Side-chain swaps in a minibinder against a Pedobacter receiver domain protein

The target is a response regulator receiver domain-containing protein from Pedobacter.

Target sequence: MELKKILVIDTEIHMLNLLGVILKGRYDLSMQSGPVEAMQWLHKGNMPDIIISEINMPYMSGSELISNLKISGLYRHIPIIVLSGIKDLSTQISAIPFKVDAYFSKPFNPLDLEMAMSNILASHAVN

Starting binder sequence: SKTPEEYKENIEDLKSYIKGLKKILKGFKKLAKEKGNDPDILAQVRAIENYIEHKKKLREEEKEKLKEKEAQ

Computed backbone of the complex, before any changes:
């Protein structure tokens, strides 16, 4: 059985390295250092099962990235987890006109992230 | 239930996983010092420490189950 594919988007190398170790071996990981690189990866025809994304990024905010994904017929169904150090994350998420499947403030608990990913994947397998 | 070989694989996988987490932990501790012991970075250090302890407990549980299986 093929591993589920996870797209991780964050500009902070320490965070990409942490997430890489947490998720290694259980998922097929793509680590992208920003929204442009992430969109390039998607445009090559890659289709992730979950996107884990920061929203406080230079050049294109994560809210713009999420909006672009959600208006696309190809990408709009992909579950999104936001993992961000931005102040007042719940307010920032409420301002996005599209639903995200989960969100976590940095510093985060890896067990909470694992549970959210498992629940999302179990939900989509049934559907 | 798992075979003895499956228990052995899990025990070895958890060992490698914990080693990777310890390396990441060292990097975060170094970053915290570089940033004047930033409380948010230190909180992430603590979260990683707790996660390592959780994985260590899981690995010990797998070792105990292997011992029980091999005693049958």
């Amino acid at each position: 059985m093929e591993l589920k594919k996870i797209l991780v988007i964050d500009t902070e190398i320490h965070m990409l390295n942490l997430l890489g170790v947490i998720l290694k071996g259980r998922y097929d990981l793509s680590m992208q250092s920003g929204p442009v690189e992430a969109m390039q990866w998607l445009h090559k025809g890659n289709m992730p099962d979950i996107i884990i994304s920061e929203i406080n990024m230079p050049y294109m905010s994560g809210s713009e990235l999420i909006s672009n994904l959600k208006i696309s017929g190809l990408y709009r169904h992909i579950p999104i987890i936001v993992l961000s150090g931005i102040k007042d994350l719940s307010t920032q998420i409420s301002a996005i006109p599209f639903k995200v499947d989960a969100y976590f403030s940095k510093p985060f608990n890896p067990l909470d992230l694992e549970m959210a990913m498992s629940n999302i994947l179990a939900s989509h397998a049934v559907n | 239930s798992k075979t003895p070989e499956e228990y052995k694989e899990n025990i070895e996988d958890l060992k490698s996983y914990i080693k990777g987490l310890k390396k990441i932990l060292k990097g975060f501790k170094k970053l915290a010092k570089e940033k004047g012991n930033d409380p948010d970075i230190l909180a992430q250090v603590r979260a990683i420490e707790n996660y390592i302890e959780h994985k260590k407990k899981l690995r010990e549980e797998e070792k105990e189950k292997l011992k029980e299986k091999e005693a049958q």

All structures and binding effects described here are computed, not measured.

The first candidate carries the binder swaps p.Asp40Ile and p.Gln44Trp, both in helix 2. Asp40 only grazes target Pro107, whereas Gln44 lies against target Leu18, Pro107 and Phe108 and hydrogen-bonds to the Phe108 backbone. Computed binding goes down sharply, and no reliable pose emerges. Tryptophan may be too bulky for the glutamine's place, although the two swaps cannot be separated.

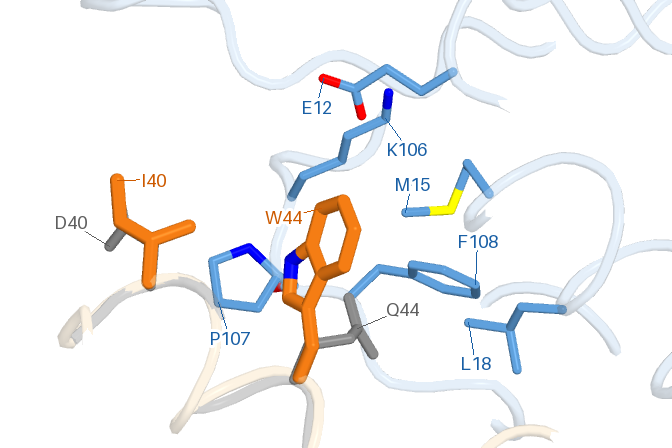
Swaps p.Gln44Trp and p.Asp40Ile, overlaid on the parent pose near target Leu18, Pro107 and Phe108, with old side chains gray, new ones orange and target residues blue. Throughout, dashed lines are the polar contacts of just the one model drawn; the text goes by what most predictions agree on, which may be fewer bonds.

The next candidate combines p.Gln44Leu, at the same glutamine, with p.Lys55Ala. Binder Lys55 forms a salt bridge with target Glu114 but also sits near the like charge of target Arg26. The pair underperforms badly in silico and cannot be placed with confidence. Neither new side chain can supply its predecessor's polar bond, which probably outweighs any relief from repulsion.

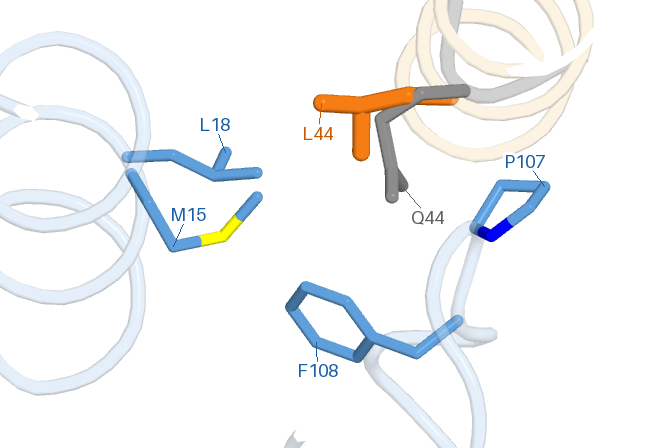
Swap p.Gln44Leu on the parent pose, beside target Leu18, Pro107 and Phe108.

With p.Phe28Ile and p.Asp40Glu, the binder changes a helix 1 ring that rests on target His14 and Leu18, along with the aspartate near target Pro107. The combination is expected to reduce affinity greatly. Its binding geometry is uncertain, perhaps because isoleucine lacks the reach and flat face of phenylalanine.

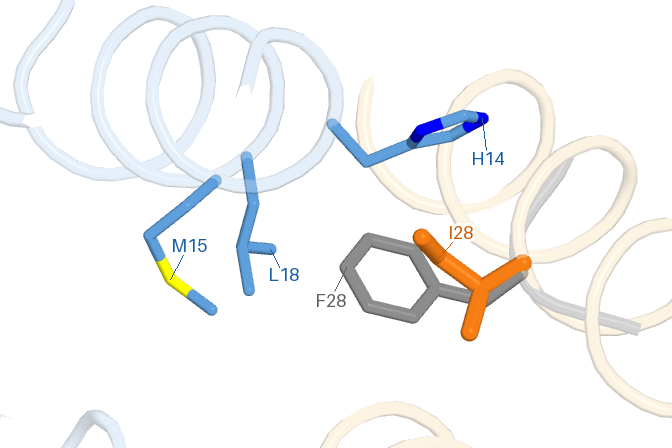
Swap p.Phe28Ile on the parent pose, with target His14, Met15 and Leu18.

Another candidate pairs p.Gly20Tyr with p.Tyr51Ser. Gly20, in helix 1, scarcely meets target Val21, while Tyr51, in helix 2, contacts target Ile22, Pro110, Leu111 and Glu114 and hydrogen-bonds to that glutamate. Computed binding drops steeply, leaving no dependable pose. Serine is likely too small to cover this patch, and a ring at position 20 could add crowding.

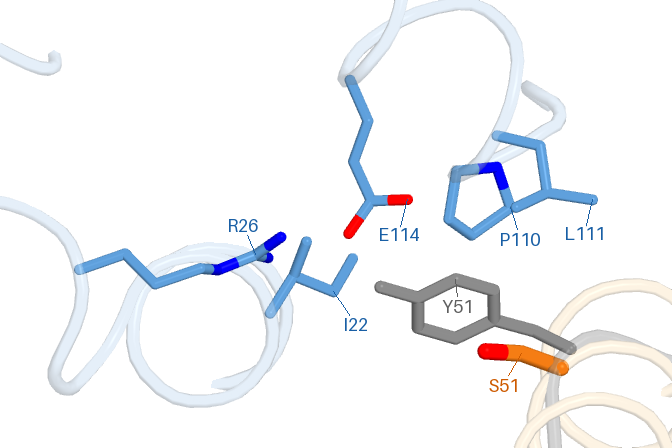
Swap p.Tyr51Ser on the parent pose, among target Ile22, Pro110, Leu111 and Glu114.

The swaps p.Ile24Val and p.Gly27Val both fall in helix 1, where Ile24 touches target Asn17, Leu18 and Val21 and Gly27 brushes target His14. This candidate outperforms the starting design in silico and becomes the parent sequence. Val24 keeps target Leu18 and Val21 but gives up Asn17, and Val27 still only brushes His14. These contacts do not explain the gain, though replacing a flexible glycine may steady the helix.

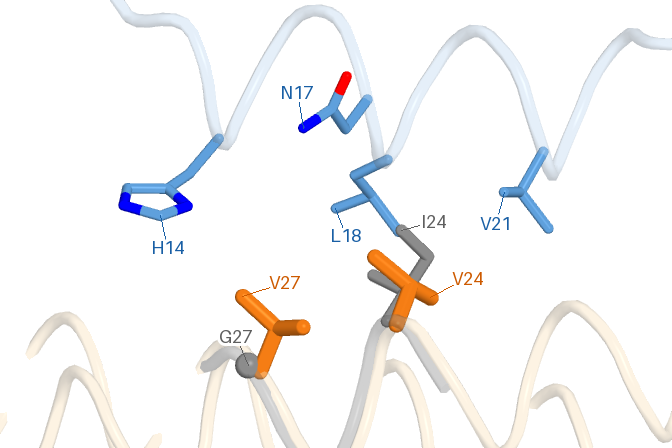
Swaps p.Ile24Val and p.Gly27Val, facing target His14, Asn17, Leu18 and Val21.

On this background, p.Tyr17Phe and p.Tyr51Met replace two binder tyrosines. Tyr17, in helix 1, leans on target Ile22 and hydrogen-bonds to its backbone, while Tyr51 bonds to target Glu114. A large reduction in affinity is expected. Phe17 only skims target Val21 and Arg26, and Met51 keeps the tyrosine's neighbors without its hydrogen bond. The loss of either hydroxyl, or both, may be responsible.

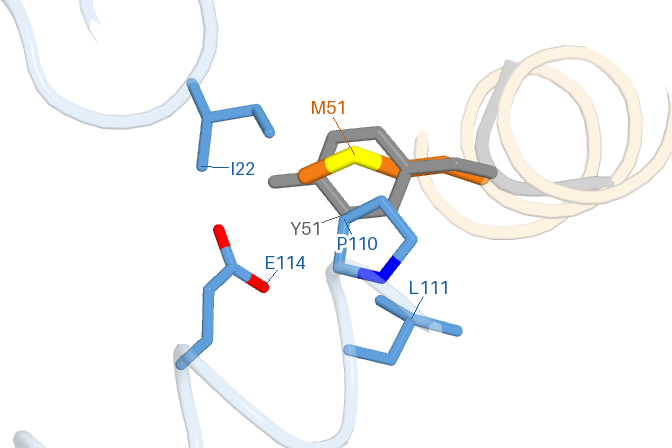
Swap p.Tyr51Met, with target Ile22, Pro110, Leu111 and Glu114.

The following candidate introduces p.Gly20Gln and p.Asp40Tyr. In the parent sequence, Gly20 lies just within reach of target Val21, and Asp40 now rests against target Pro107. Computed binding goes down. Gln20 and Tyr40 make only glancing contact with those same residues, so the larger side chains appear to add nothing while loosening the fit at the proline.

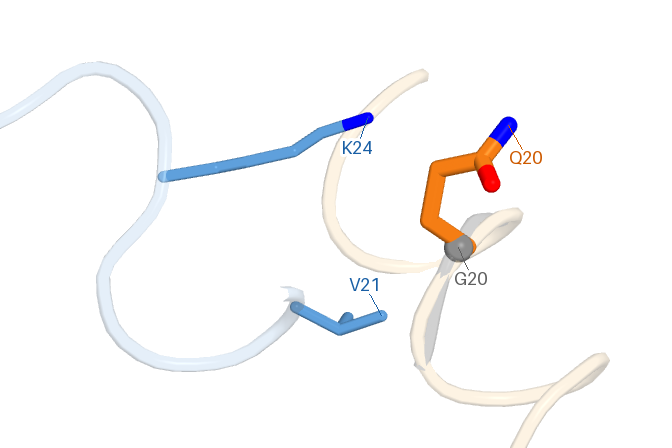
Swap p.Gly20Gln, near target Val21 and Lys24.

Next come p.Leu31Met and p.Ala47Lys. Leu31, in helix 1, sits against target His14, and Ala47, in helix 2, lightly touches target Phe108 and Pro110. In silico, the candidate underperforms by a wide margin. The binder shifts, neither new residue holds a stable contact, and binder Tyr51 loses its packing against target Glu114. A charged lysine may be poorly tolerated beside this nonpolar stretch of the target.

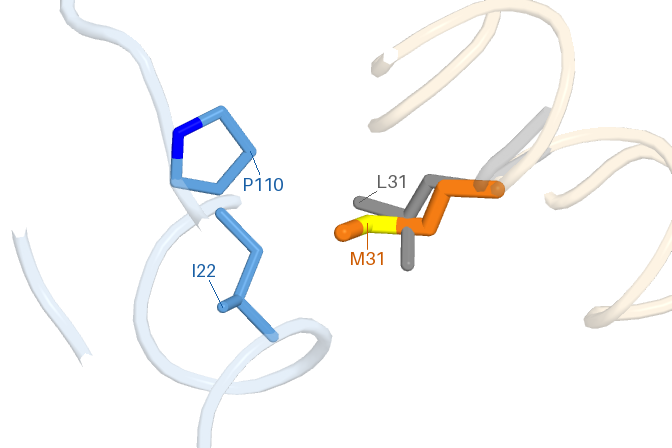
Swap p.Leu31Met, with the parent overlaid on the candidate's pose and target Ile22 and Pro110 drawn.

The pair p.Val27Asn and p.Asp40Ser alters the binder's faint contact with target His14 and its firmer one with target Pro107. Computed binding is essentially unchanged, and the parent sequence is retained. Asn27 grazes His14, and Ser40 grazes target Lys106 and Pro107. Both positions seem peripheral enough to accept small polar residues.

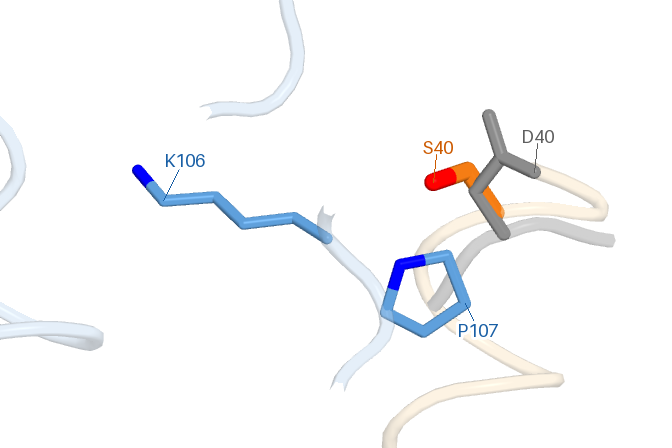
Swap p.Asp40Ser, beside target Lys106 and Pro107.

In the candidate with p.Val27Trp and p.Gln44Ser, the valine near target His14 changes together with the glutamine bonded to target Phe108. These swaps are expected to reduce affinity severely, and they yield no trustworthy pose. Serine can hydrogen-bond but is probably too short to reach the target backbone; the bulky tryptophan may also contribute.

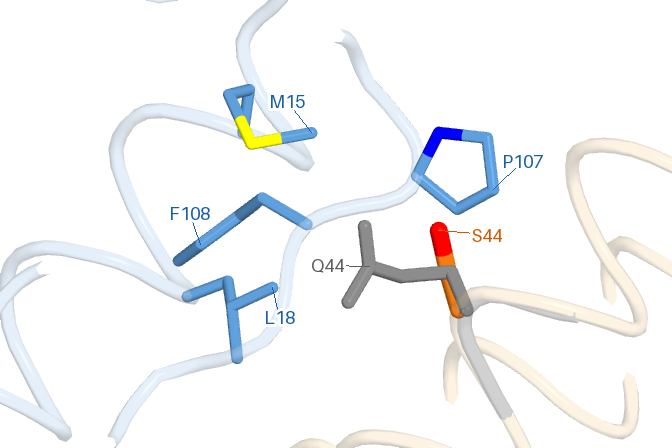
Swap p.Gln44Ser on the parent pose, near target Leu18, Pro107 and Phe108.

Combining p.Phe28Lys with p.Gln44Leu replaces two binder residues that both touch target Leu18, one from each helix. Computed binding falls far below that of the parent sequence, with no convincing placement of the binder. Plausibly, lysine brings charge to a surface suited to a nonpolar ring, while leucine again forfeits the backbone hydrogen bond.

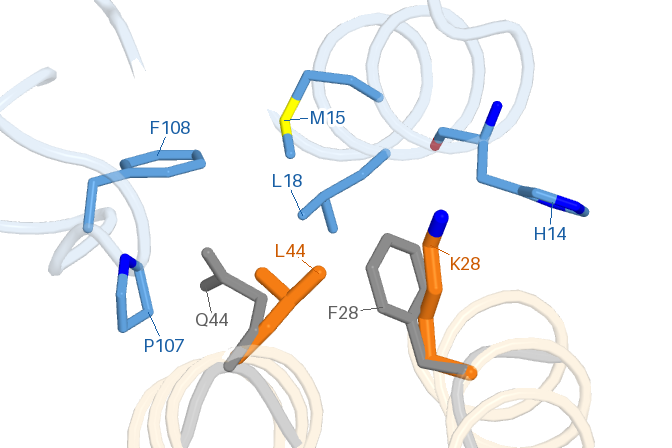
Swaps p.Gln44Leu and p.Phe28Lys on the parent pose, with target His14, Leu18, Pro107 and Phe108.

Two helix 1 leucines change in p.Leu21Ala and p.Leu31Asn, the first resting on target Val21 and the second on target His14. The candidate strongly underperforms in silico. Both contacts become marginal. Binder Tyr17 leaves target Ile22 to hydrogen-bond with the backbone of target Lys24, and binder Tyr51 no longer packs against target Glu114, although binder Val27 settles onto His14. The leucines' nonpolar bulk may therefore help seat the wider interface.

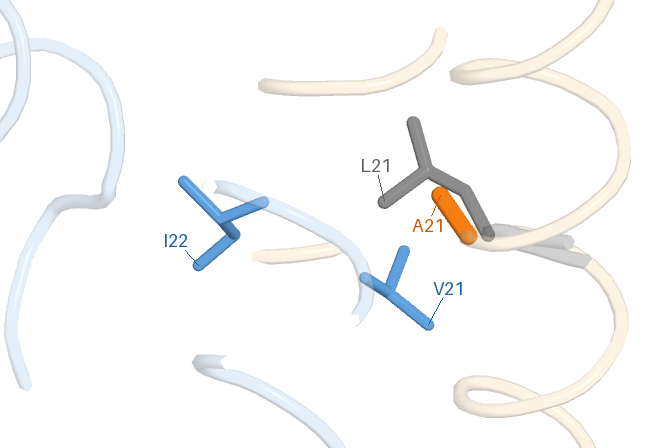
Swap p.Leu21Ala, next to target Val21 and Ile22.

The swaps p.Leu21Tyr and p.Gln44Val affect the leucine on target Val21 and the glutamine at the target's Pro107–Phe108 loop. Affinity is expected to be reduced. The binder adopts another pose, with Tyr21 on that loop and Val44 on target Ile22. Valine cannot make the glutamine's hydrogen bond, which may free the binder to rearrange.

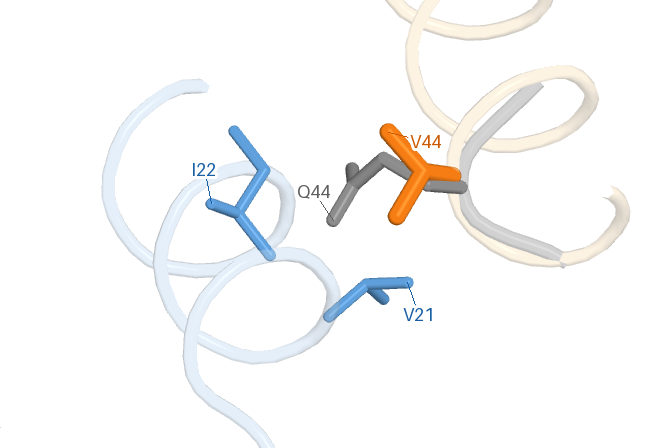
Swap p.Gln44Val near target Val21 and Ile22, with the parent overlaid on the candidate's pose.

With p.Leu21Lys and p.Ala47Lys, lysines replace the leucine against target Val21 and the alanine bordering target Phe108 and Pro110. Here computed binding goes down heavily. In a different pose, Lys21 touches target Pro107 and hydrogen-bonds to its backbone, while Lys47 meets target His14. The original nonpolar surroundings probably disfavor one or both charges.

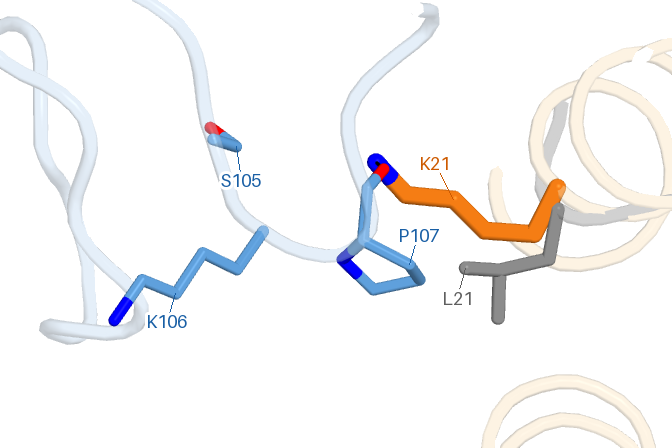
Swap p.Leu21Lys near target Ser105, Lys106 and Pro107, with the parent overlaid on the candidate's pose.

A further candidate carries p.Leu21Arg and p.Gln44Asn, again changing the binder's contacts with target Val21 and the Phe108 backbone. It underperforms drastically in silico, and its pose is unresolved. Asparagine keeps the amide but may fall short of the loop, and arginine is likely a poor partner for valine.

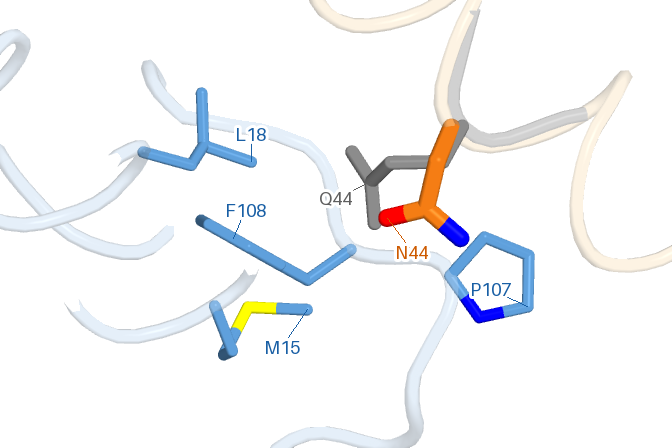
Swap p.Gln44Asn on the parent pose, beside target Leu18, Pro107 and Phe108.

The pair p.Tyr17Leu and p.Ala47Tyr replaces the tyrosine bonded to the backbone of target Ile22 and the alanine that hardly reaches target Phe108 and Pro110. Computed binding goes up, and both swaps are kept. Leu17 rests on target Val21, while Tyr47 lies along target Pro107, Phe108 and Asn109. Broader coverage of the loop may outweigh the lost hydrogen bond, but neither swap is tested alone.

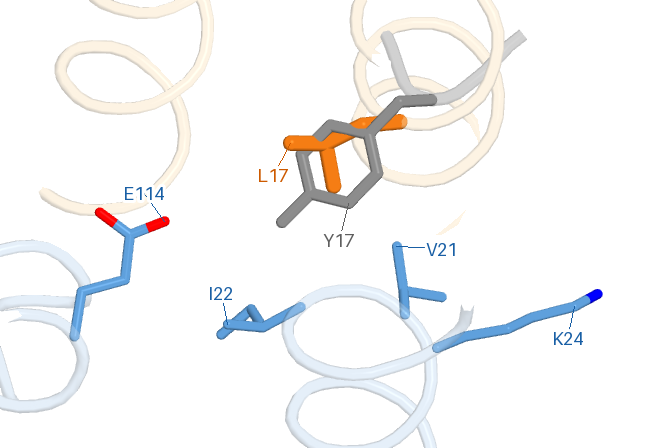
Swap p.Tyr17Leu, with target Val21, Ile22, Lys24 and Glu114.

This last candidate is the best overall. It carries p.Tyr17Leu, p.Ile24Val, p.Gly27Val and p.Ala47Tyr, far outperforms the starting design in silico, and has a confidently predicted interface.

Final binder sequence: SKTPEEYKENIEDLKSLIKGLKKVLKVFKKLAKEKGNDPDILAQVRYIENYIEHKKKLREEEKEKLKEKEAQ

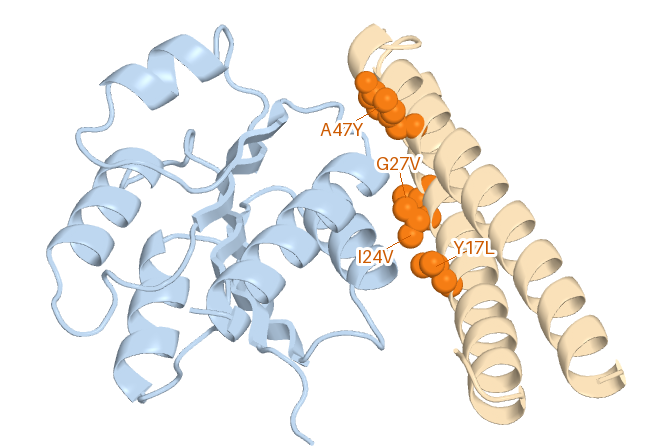
The whole final complex, with the target pale blue, the binder pale orange and side chains that differ from the start as orange spheres.

Taken together, the predictions favor a nonpolar face on binder helix 1, with Leu17, Leu21 and Val24 around target Val21, Val24 and Phe28 on target Leu18, and Phe28 and Leu31 on target His14. On helix 2 they favor packing combined with well-placed polar bonds: Gln44 reaching the backbone of target Phe108, an aromatic Tyr47 along the same loop, Tyr51 covering target Ile22, Pro110 and Leu111, and both Tyr51 and Lys55 engaging target Glu114. Binder Ala43, Ile48 and His54 add contacts but are never varied, while positions 27 and 40 appear to tolerate small polar residues.

Because every swap comes with a partner, the preferences of single positions remain inferences. With that limit, the predictions disfavor replacing binder Gln44, losing the rings at positions 28 and 51, shortening the leucines at 21 and 31, and placing positive charge at 21, 28 or 47.